The starting design is a nanobody that, as modelled, rests against a helical stretch of a LytTR family transcriptional regulator from Carboxylicivirga. Every structure and effect described here comes from computation, and none has been confirmed by experiment.

Target sequence: MKKSTLILECQNQVQRIKCQHIVYLQYQQGAIRIWLNNNTQKQHSKSLRVVEQSLPDNFVKINRNVIINLHYLSAYFKTSQKVVLENGVEFDVSRRNASPLLGKILLLT

Starting nanobody: EVQLVESGGGLVQTGDSLRLSCAASGSTSGISIMAWFRQAPGKQRELVARVRDSGETYYADFAKVRFTISRDTAKQTVYLQMSSLRPEDTAVYYCAVVKGVGMYWGQGTQVTVSS

Numbering runs sequentially along each chain, without an antibody scheme, and residues belong to the nanobody unless attributed to the target. Ile33 in CDR1, framework residues Phe37 and Leu47, and Arg50 in CDR2 surround the target's helical Leu107. Ser32 and Arg52 make polar contacts with target Asp57, in a loop. CDR3 lies along target Lys104 and reaches a patch around target Phe59. Each variant is compared with the parent sequence, the best design up to that point.

## E56S/G102S/M103A

Glu56 in CDR2 has no consistent contact. In CDR3, Gly102 grazes target Lys104, while Met103 lies against target Gly103, Lys104 and Leu107. Would discarding this variant mean missing a better binder?

No, predicted binding declines sharply, and no reliable pose emerges. Trimming methionine may remove useful packing, but the three effects cannot be separated.

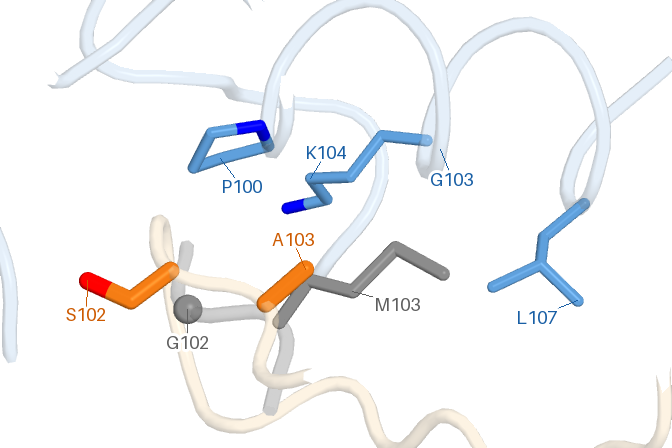
M103A and G102S near target Pro100, Gly103, Lys104 and Leu107, with old side chains gray, new ones orange and target residues blue. In every panel, a dashed line is a polar contact in that particular model; a bond that most other predictions lack is treated as absent in the text.

## I33Y

Ile33 touches target Leu107. Should we worry that tyrosine will wreck binding?

No, it is predicted to enhance it, and I33Y enters the parent sequence. Tyr33 covers target Leu107 and Leu108, and Ala35 and Val98 now meet that Leu107 too. The broader nonpolar contact probably outweighs losing Leu47's contact and Arg52's salt bridge.

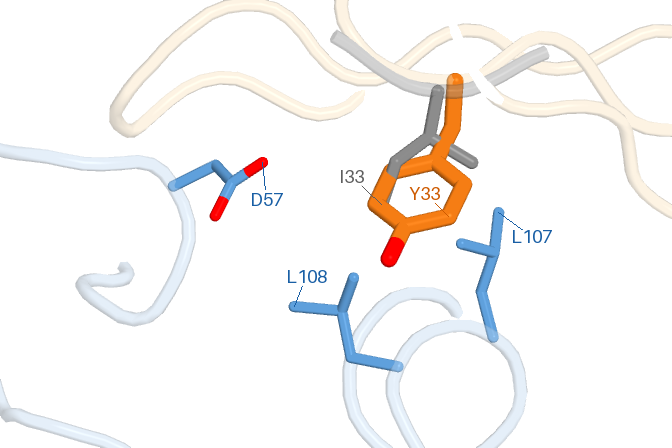
I33Y beside target Asp57, Leu107 and Leu108.

## S32P/D53V/V98F

Ser32 hydrogen-bonds to target Asp57, and Asp53 in CDR2 forms a salt bridge with target Lys2. Val98 in CDR3 touches target Asp57, Lys104 and Leu107. Does this variant leave binding intact?

No, it severely impairs predicted binding, leaving the placement uncertain. Lost polar partners or crowding by phenylalanine could be responsible.

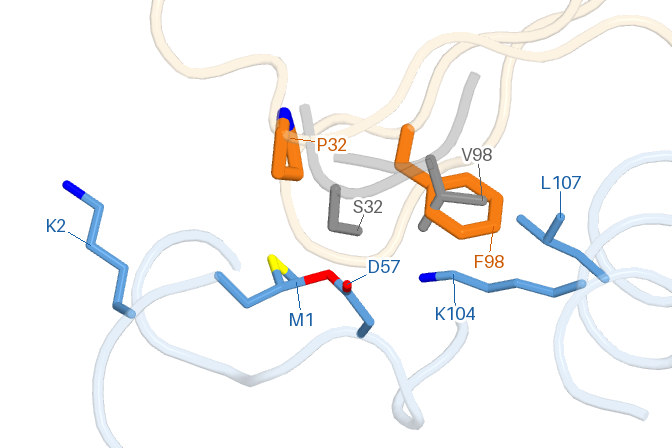
V98F and S32P with target Lys2, Asp57, Lys104 and Leu107.

## D53G

This substitution changes only Asp53, the partner of target Lys2. Does binding go up, go down or stay flat?

Down, in the prediction. Gly53 makes no lasting contact, and Val101 loses touch with target Val60. The missing salt bridge is a likely cause.

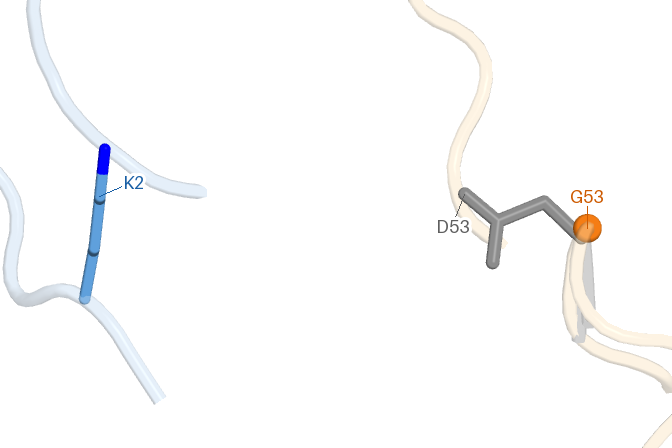
D53G near target Lys2.

## V101M

Val101 in CDR3 nestles against target Glu52, Leu55, Phe59, Val60 and Lys61, and its backbone hydrogen-bonds to target Lys104. How does methionine affect binding?

Very negatively, as computed. Met101 keeps those contacts and adds target Ile67, but Val98 and Gly100 lose target Lys104, and Met103 loses target Pro100. The longer side chain seems to unseat the surrounding loop.

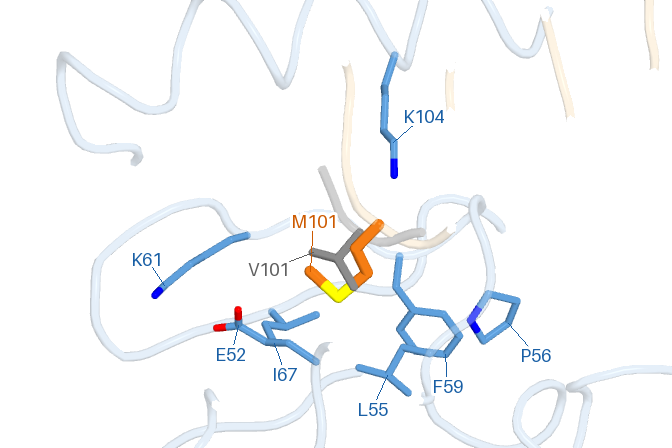
V101M among target Glu52, Leu55, Phe59, Lys61, Ile67 and Lys104.

## R50K/D53V/G100S

Arg50 lies against target Leu107 and hydrogen-bonds to its backbone. Asp53 pairs with target Lys2, and the backbone of Gly100 in CDR3 bonds to target Lys104. Would skipping this variant cost us a better binder?

No, expected binding falls steeply, with no dependable pose. All three positions make polar contacts, and disturbing any of them might contribute.

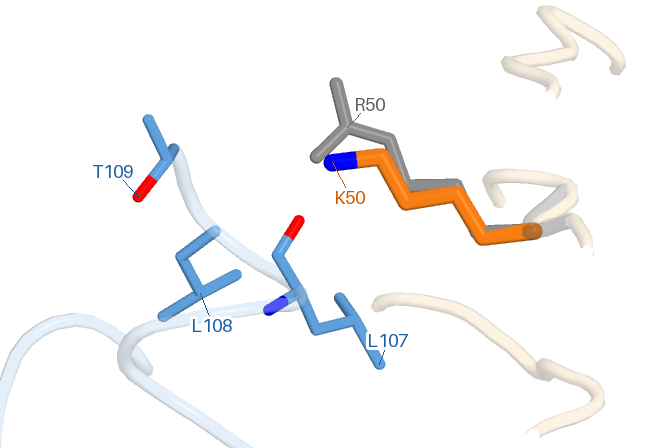
R50K overlaid on the parent's pose, near target Leu107, Leu108 and Thr109.

## Y33F

Tyr33 covers target Leu107 and Leu108, and phenylalanine removes only its hydroxyl. Is there reason to fear for binding?

Yes, it is predicted to worsen. Phe33 keeps both leucines and adds target Asp57, and Arg52 regains its salt bridge, although Met103 loses target Leu107. These contacts do not readily explain the preference for tyrosine.

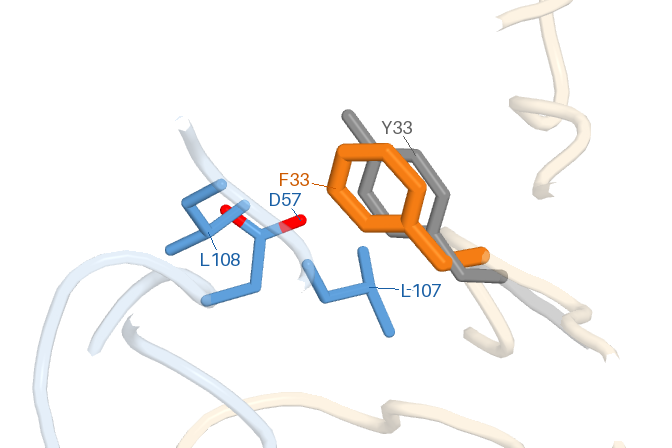
Y33F beside target Asp57, Leu107 and Leu108.

## M103L

Met103 rests on target Pro100, Gly103, Lys104 and Leu107. Does binding survive a switch to leucine?

Yes, and the prediction improves, so M103L joins I33Y in the parent sequence. Leu103 keeps all those partners except target Leu107. Its less flexible side chain may suit the helix surface, but the contacts offer no clear explanation: Val98 and Val101 each lose a partner, and Arg52 approaches the like-charged target Lys2.

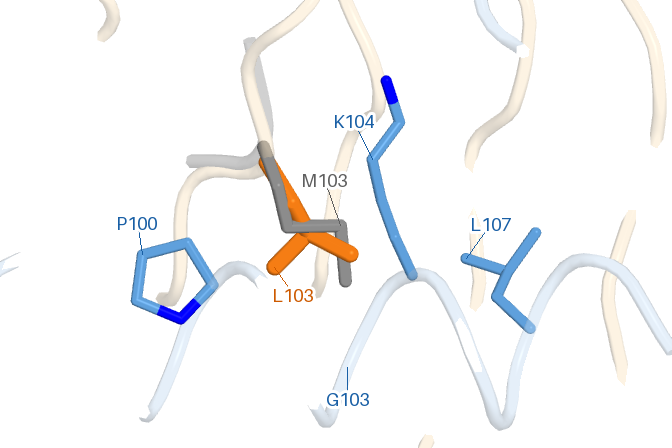
M103L against target Pro100, Gly103, Lys104 and Leu107.

## L103R

Leu103 sits on target Pro100, Gly103 and Lys104. With arginine there, is binding up, down or flat?

Far down, by prediction, and the complex has no convincing arrangement. A positive charge probably fits poorly on a largely nonpolar patch beside a lysine.

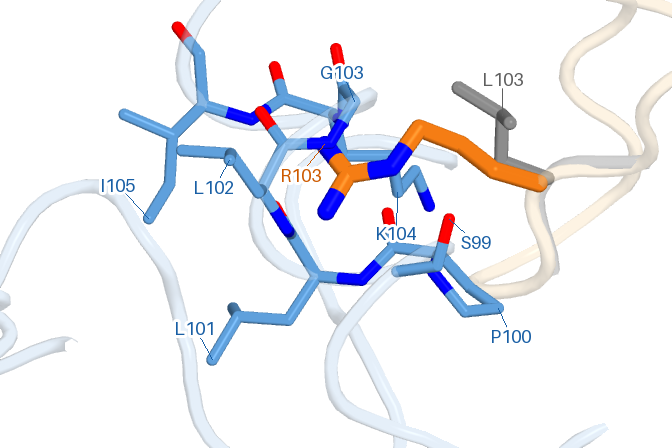
L103R overlaid on the parent's pose, near target Pro100, Gly103 and Lys104.

## V101G

Val101 now contacts target Glu52, Leu55 and Phe59, with its backbone bonded to target Lys104. What does glycine do to binding?

It greatly weakens predicted binding, and no trustworthy pose remains. Removing the side chain likely empties a hydrophobic niche and loosens CDR3.

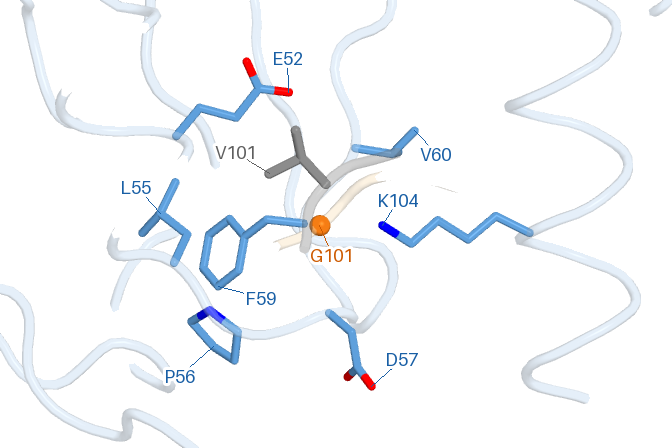
V101G with target Glu52, Leu55, Phe59 and Lys104.

## Y33K/V98N/G102N

Tyr33 and Val98 both touch target Leu107, Tyr33 also reaches target Leu108, and Gly102 brushes target Lys104. Would leaving this variant out forfeit a better binder?

No, computed binding drops heavily, without a settled pose. Charged and polar groups plausibly make poor cover for the leucines, though no substitution is isolated.

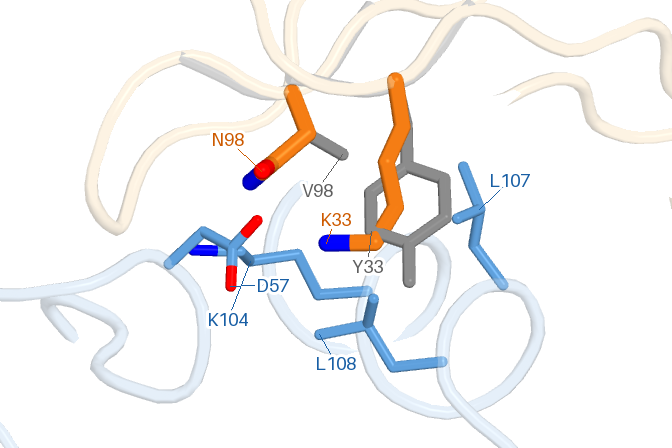
Y33K and V98N overlaid on the parent's pose, near target Asp57, Lys104, Leu107 and Leu108.

## Y33H/A35L/D53T

Tyr33 and Ala35 in CDR1 share target Leu107, while Asp53 has no persistent partner in the current parent sequence. Should this combination worry us?

Yes, binding is expected to be much worse, and the pose is unresolved. Histidine offers less nonpolar surface and leucine may crowd the site, but the blame cannot be assigned.

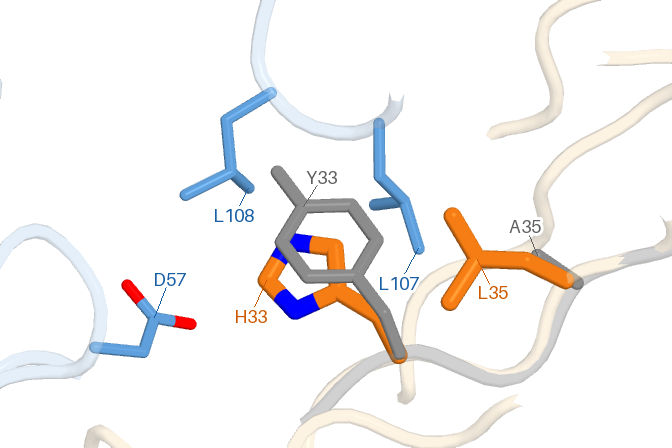
Y33H and A35L overlaid on the parent's pose, near target Asp57, Leu107 and Leu108.

## Y33F/G100A/L103V

Tyr33 covers the target's Leu107 and Leu108, Gly100 bonds through its backbone to target Lys104, and Leu103 lies on the same helical stretch. Do these chemically modest substitutions preserve binding?

No, predicted binding suffers badly, with no credible pose. Y33F is already unfavorable alone, and a methyl at 100 or a shorter side chain at 103 may add to the cost.

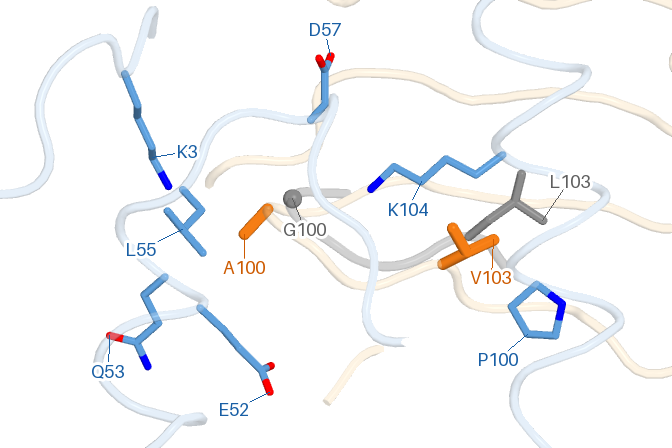
L103V and G100A with target Glu52, Leu55, Asp57, Pro100 and Lys104.

## G100L

Gly100 contributes its backbone hydrogen bond to target Lys104. Does leucine send binding up, send it down or leave it flat?

Steeply down, as modelled, and the nanobody finds no reliable placement. The loop may need glycine's small size or its freedom to adopt unusual backbone angles.

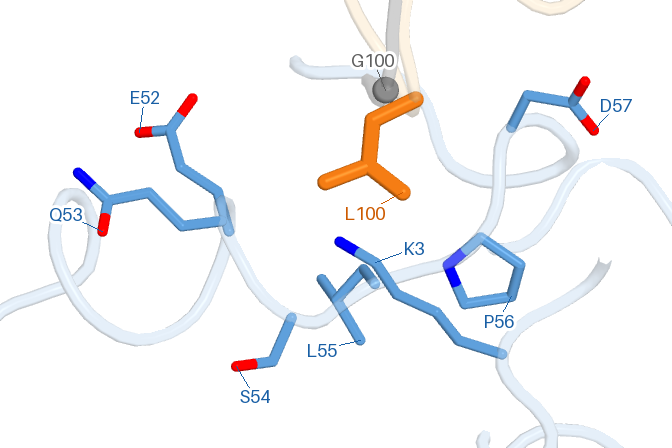
G100L overlaid on the parent's pose, near target Glu52, Gln53, Leu55 and Asp57.

## Y58F

Tyr58 in CDR2 makes no regular contact with the target. How is binding affected by removing its hydroxyl?

Hardly at all, in the prediction, and the parent sequence stays unchanged. Phe58 also stays clear of the target, which probably explains the tolerance. Elsewhere, Phe37 loses target Gly103, and Arg52 is no longer close to target Lys2.

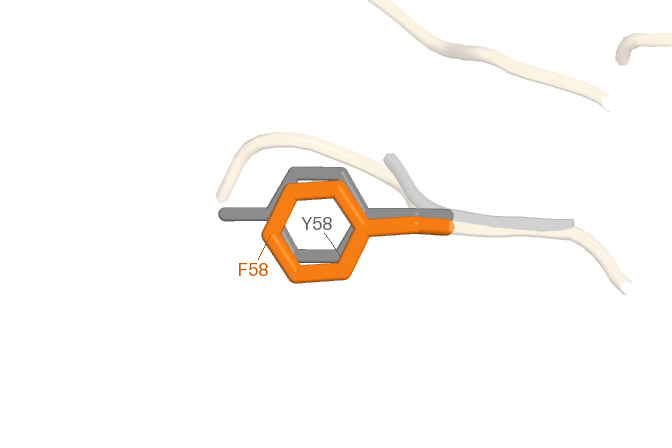
Y58F, with no target residue near enough to be drawn.

## D53E/G102Y/L103F

Asp53 lacks a stable partner, Gly102 only skims target Lys104, and Leu103 contacts target Pro100, Gly103 and Lys104. Would passing over this variant mean missing a better binder?

Yes, it is predicted to bind better, and all three substitutions enter the parent sequence. Glu53 hydrogen-bonds to the backbone of target Met1. Tyr102 hydrogen-bonds to target Glu52 and lies against it and target Lys61, while Phe103 adds target Leu107. Val101 gains target Val60 and Ile67, plus a backbone-to-backbone bond with target Lys61. The wider footprint probably helps, though no one substitution can be credited.

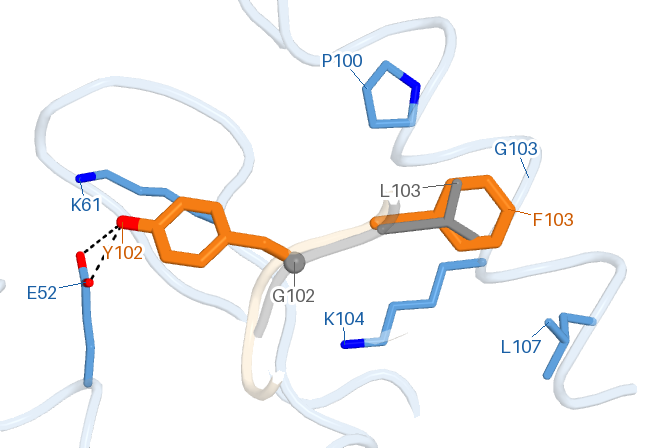
L103F and G102Y with target Glu52, Lys61, Pro100, Gly103, Lys104 and Leu107.

## F103E

Phe103 spans target Pro100, Gly103, Lys104 and Leu107. Should we worry about glutamate here?

Yes, binding is predicted to worsen drastically, with no well-defined pose. Despite the nearby lysine, this patch appears to need nonpolar cover, since both charges fare poorly.

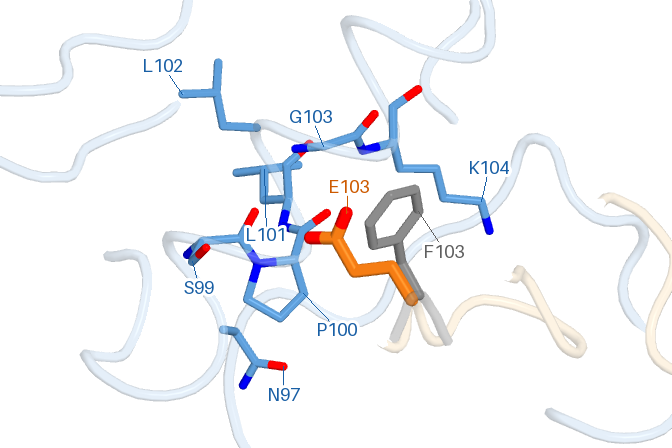
F103E overlaid on the parent's pose, near target Ser99, Pro100, Gly103 and Lys104.

## What the predictions favor

The best design carries I33Y/D53E/G102Y/L103F, with Phe103 standing where the start has methionine. It is predicted to bind far better than the starting nanobody, through a confidently modelled interface.

Final nanobody: EVQLVESGGGLVQTGDSLRLSCAASGSTSGISYMAWFRQAPGKQRELVARVRESGETYYADFAKVRFTISRDTAKQTVYLQMSSLRPEDTAVYYCAVVKGVYFYWGQGTQVTVSS

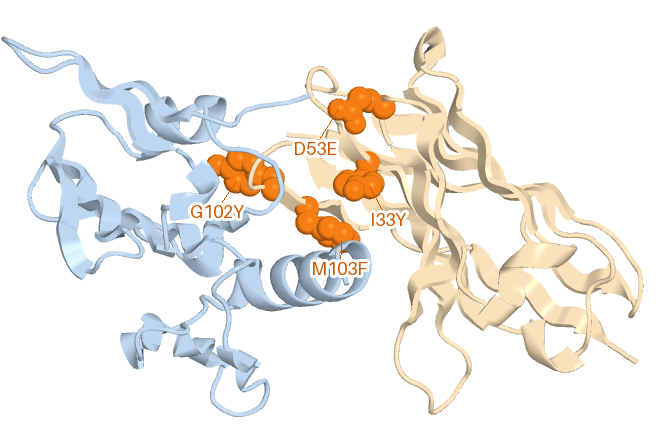
The whole final complex, with the target pale blue, the nanobody pale orange and side chains that differ from the start as orange spheres.

The predictions favor close nonpolar packing around target Leu107, supplied by Tyr33, Ala35, Phe37, Val98 and Phe103, with Arg50 bonding to that leucine's backbone. Tyrosine is preferred to isoleucine or phenylalanine at 33. Position 103 suits a substantial hydrophobic side chain over target Pro100, Gly103 and Lys104. The niche at target Leu55 and Phe59 favors a compact valine at 101, with glycine preceding it.

Polar contacts border this core: Ser32 with target Asp57, Glu53 with target Met1, Tyr102 with target Glu52, and framework Trp105 with target Ser99. Their individual contributions are untested.

The predictions argue against either charge at 103, bulk at 100, glycine or methionine at 101, and glycine at 53. An added contact is also no guarantee of progress, especially when neighboring CDR3 residues lose their hold on the target's helix.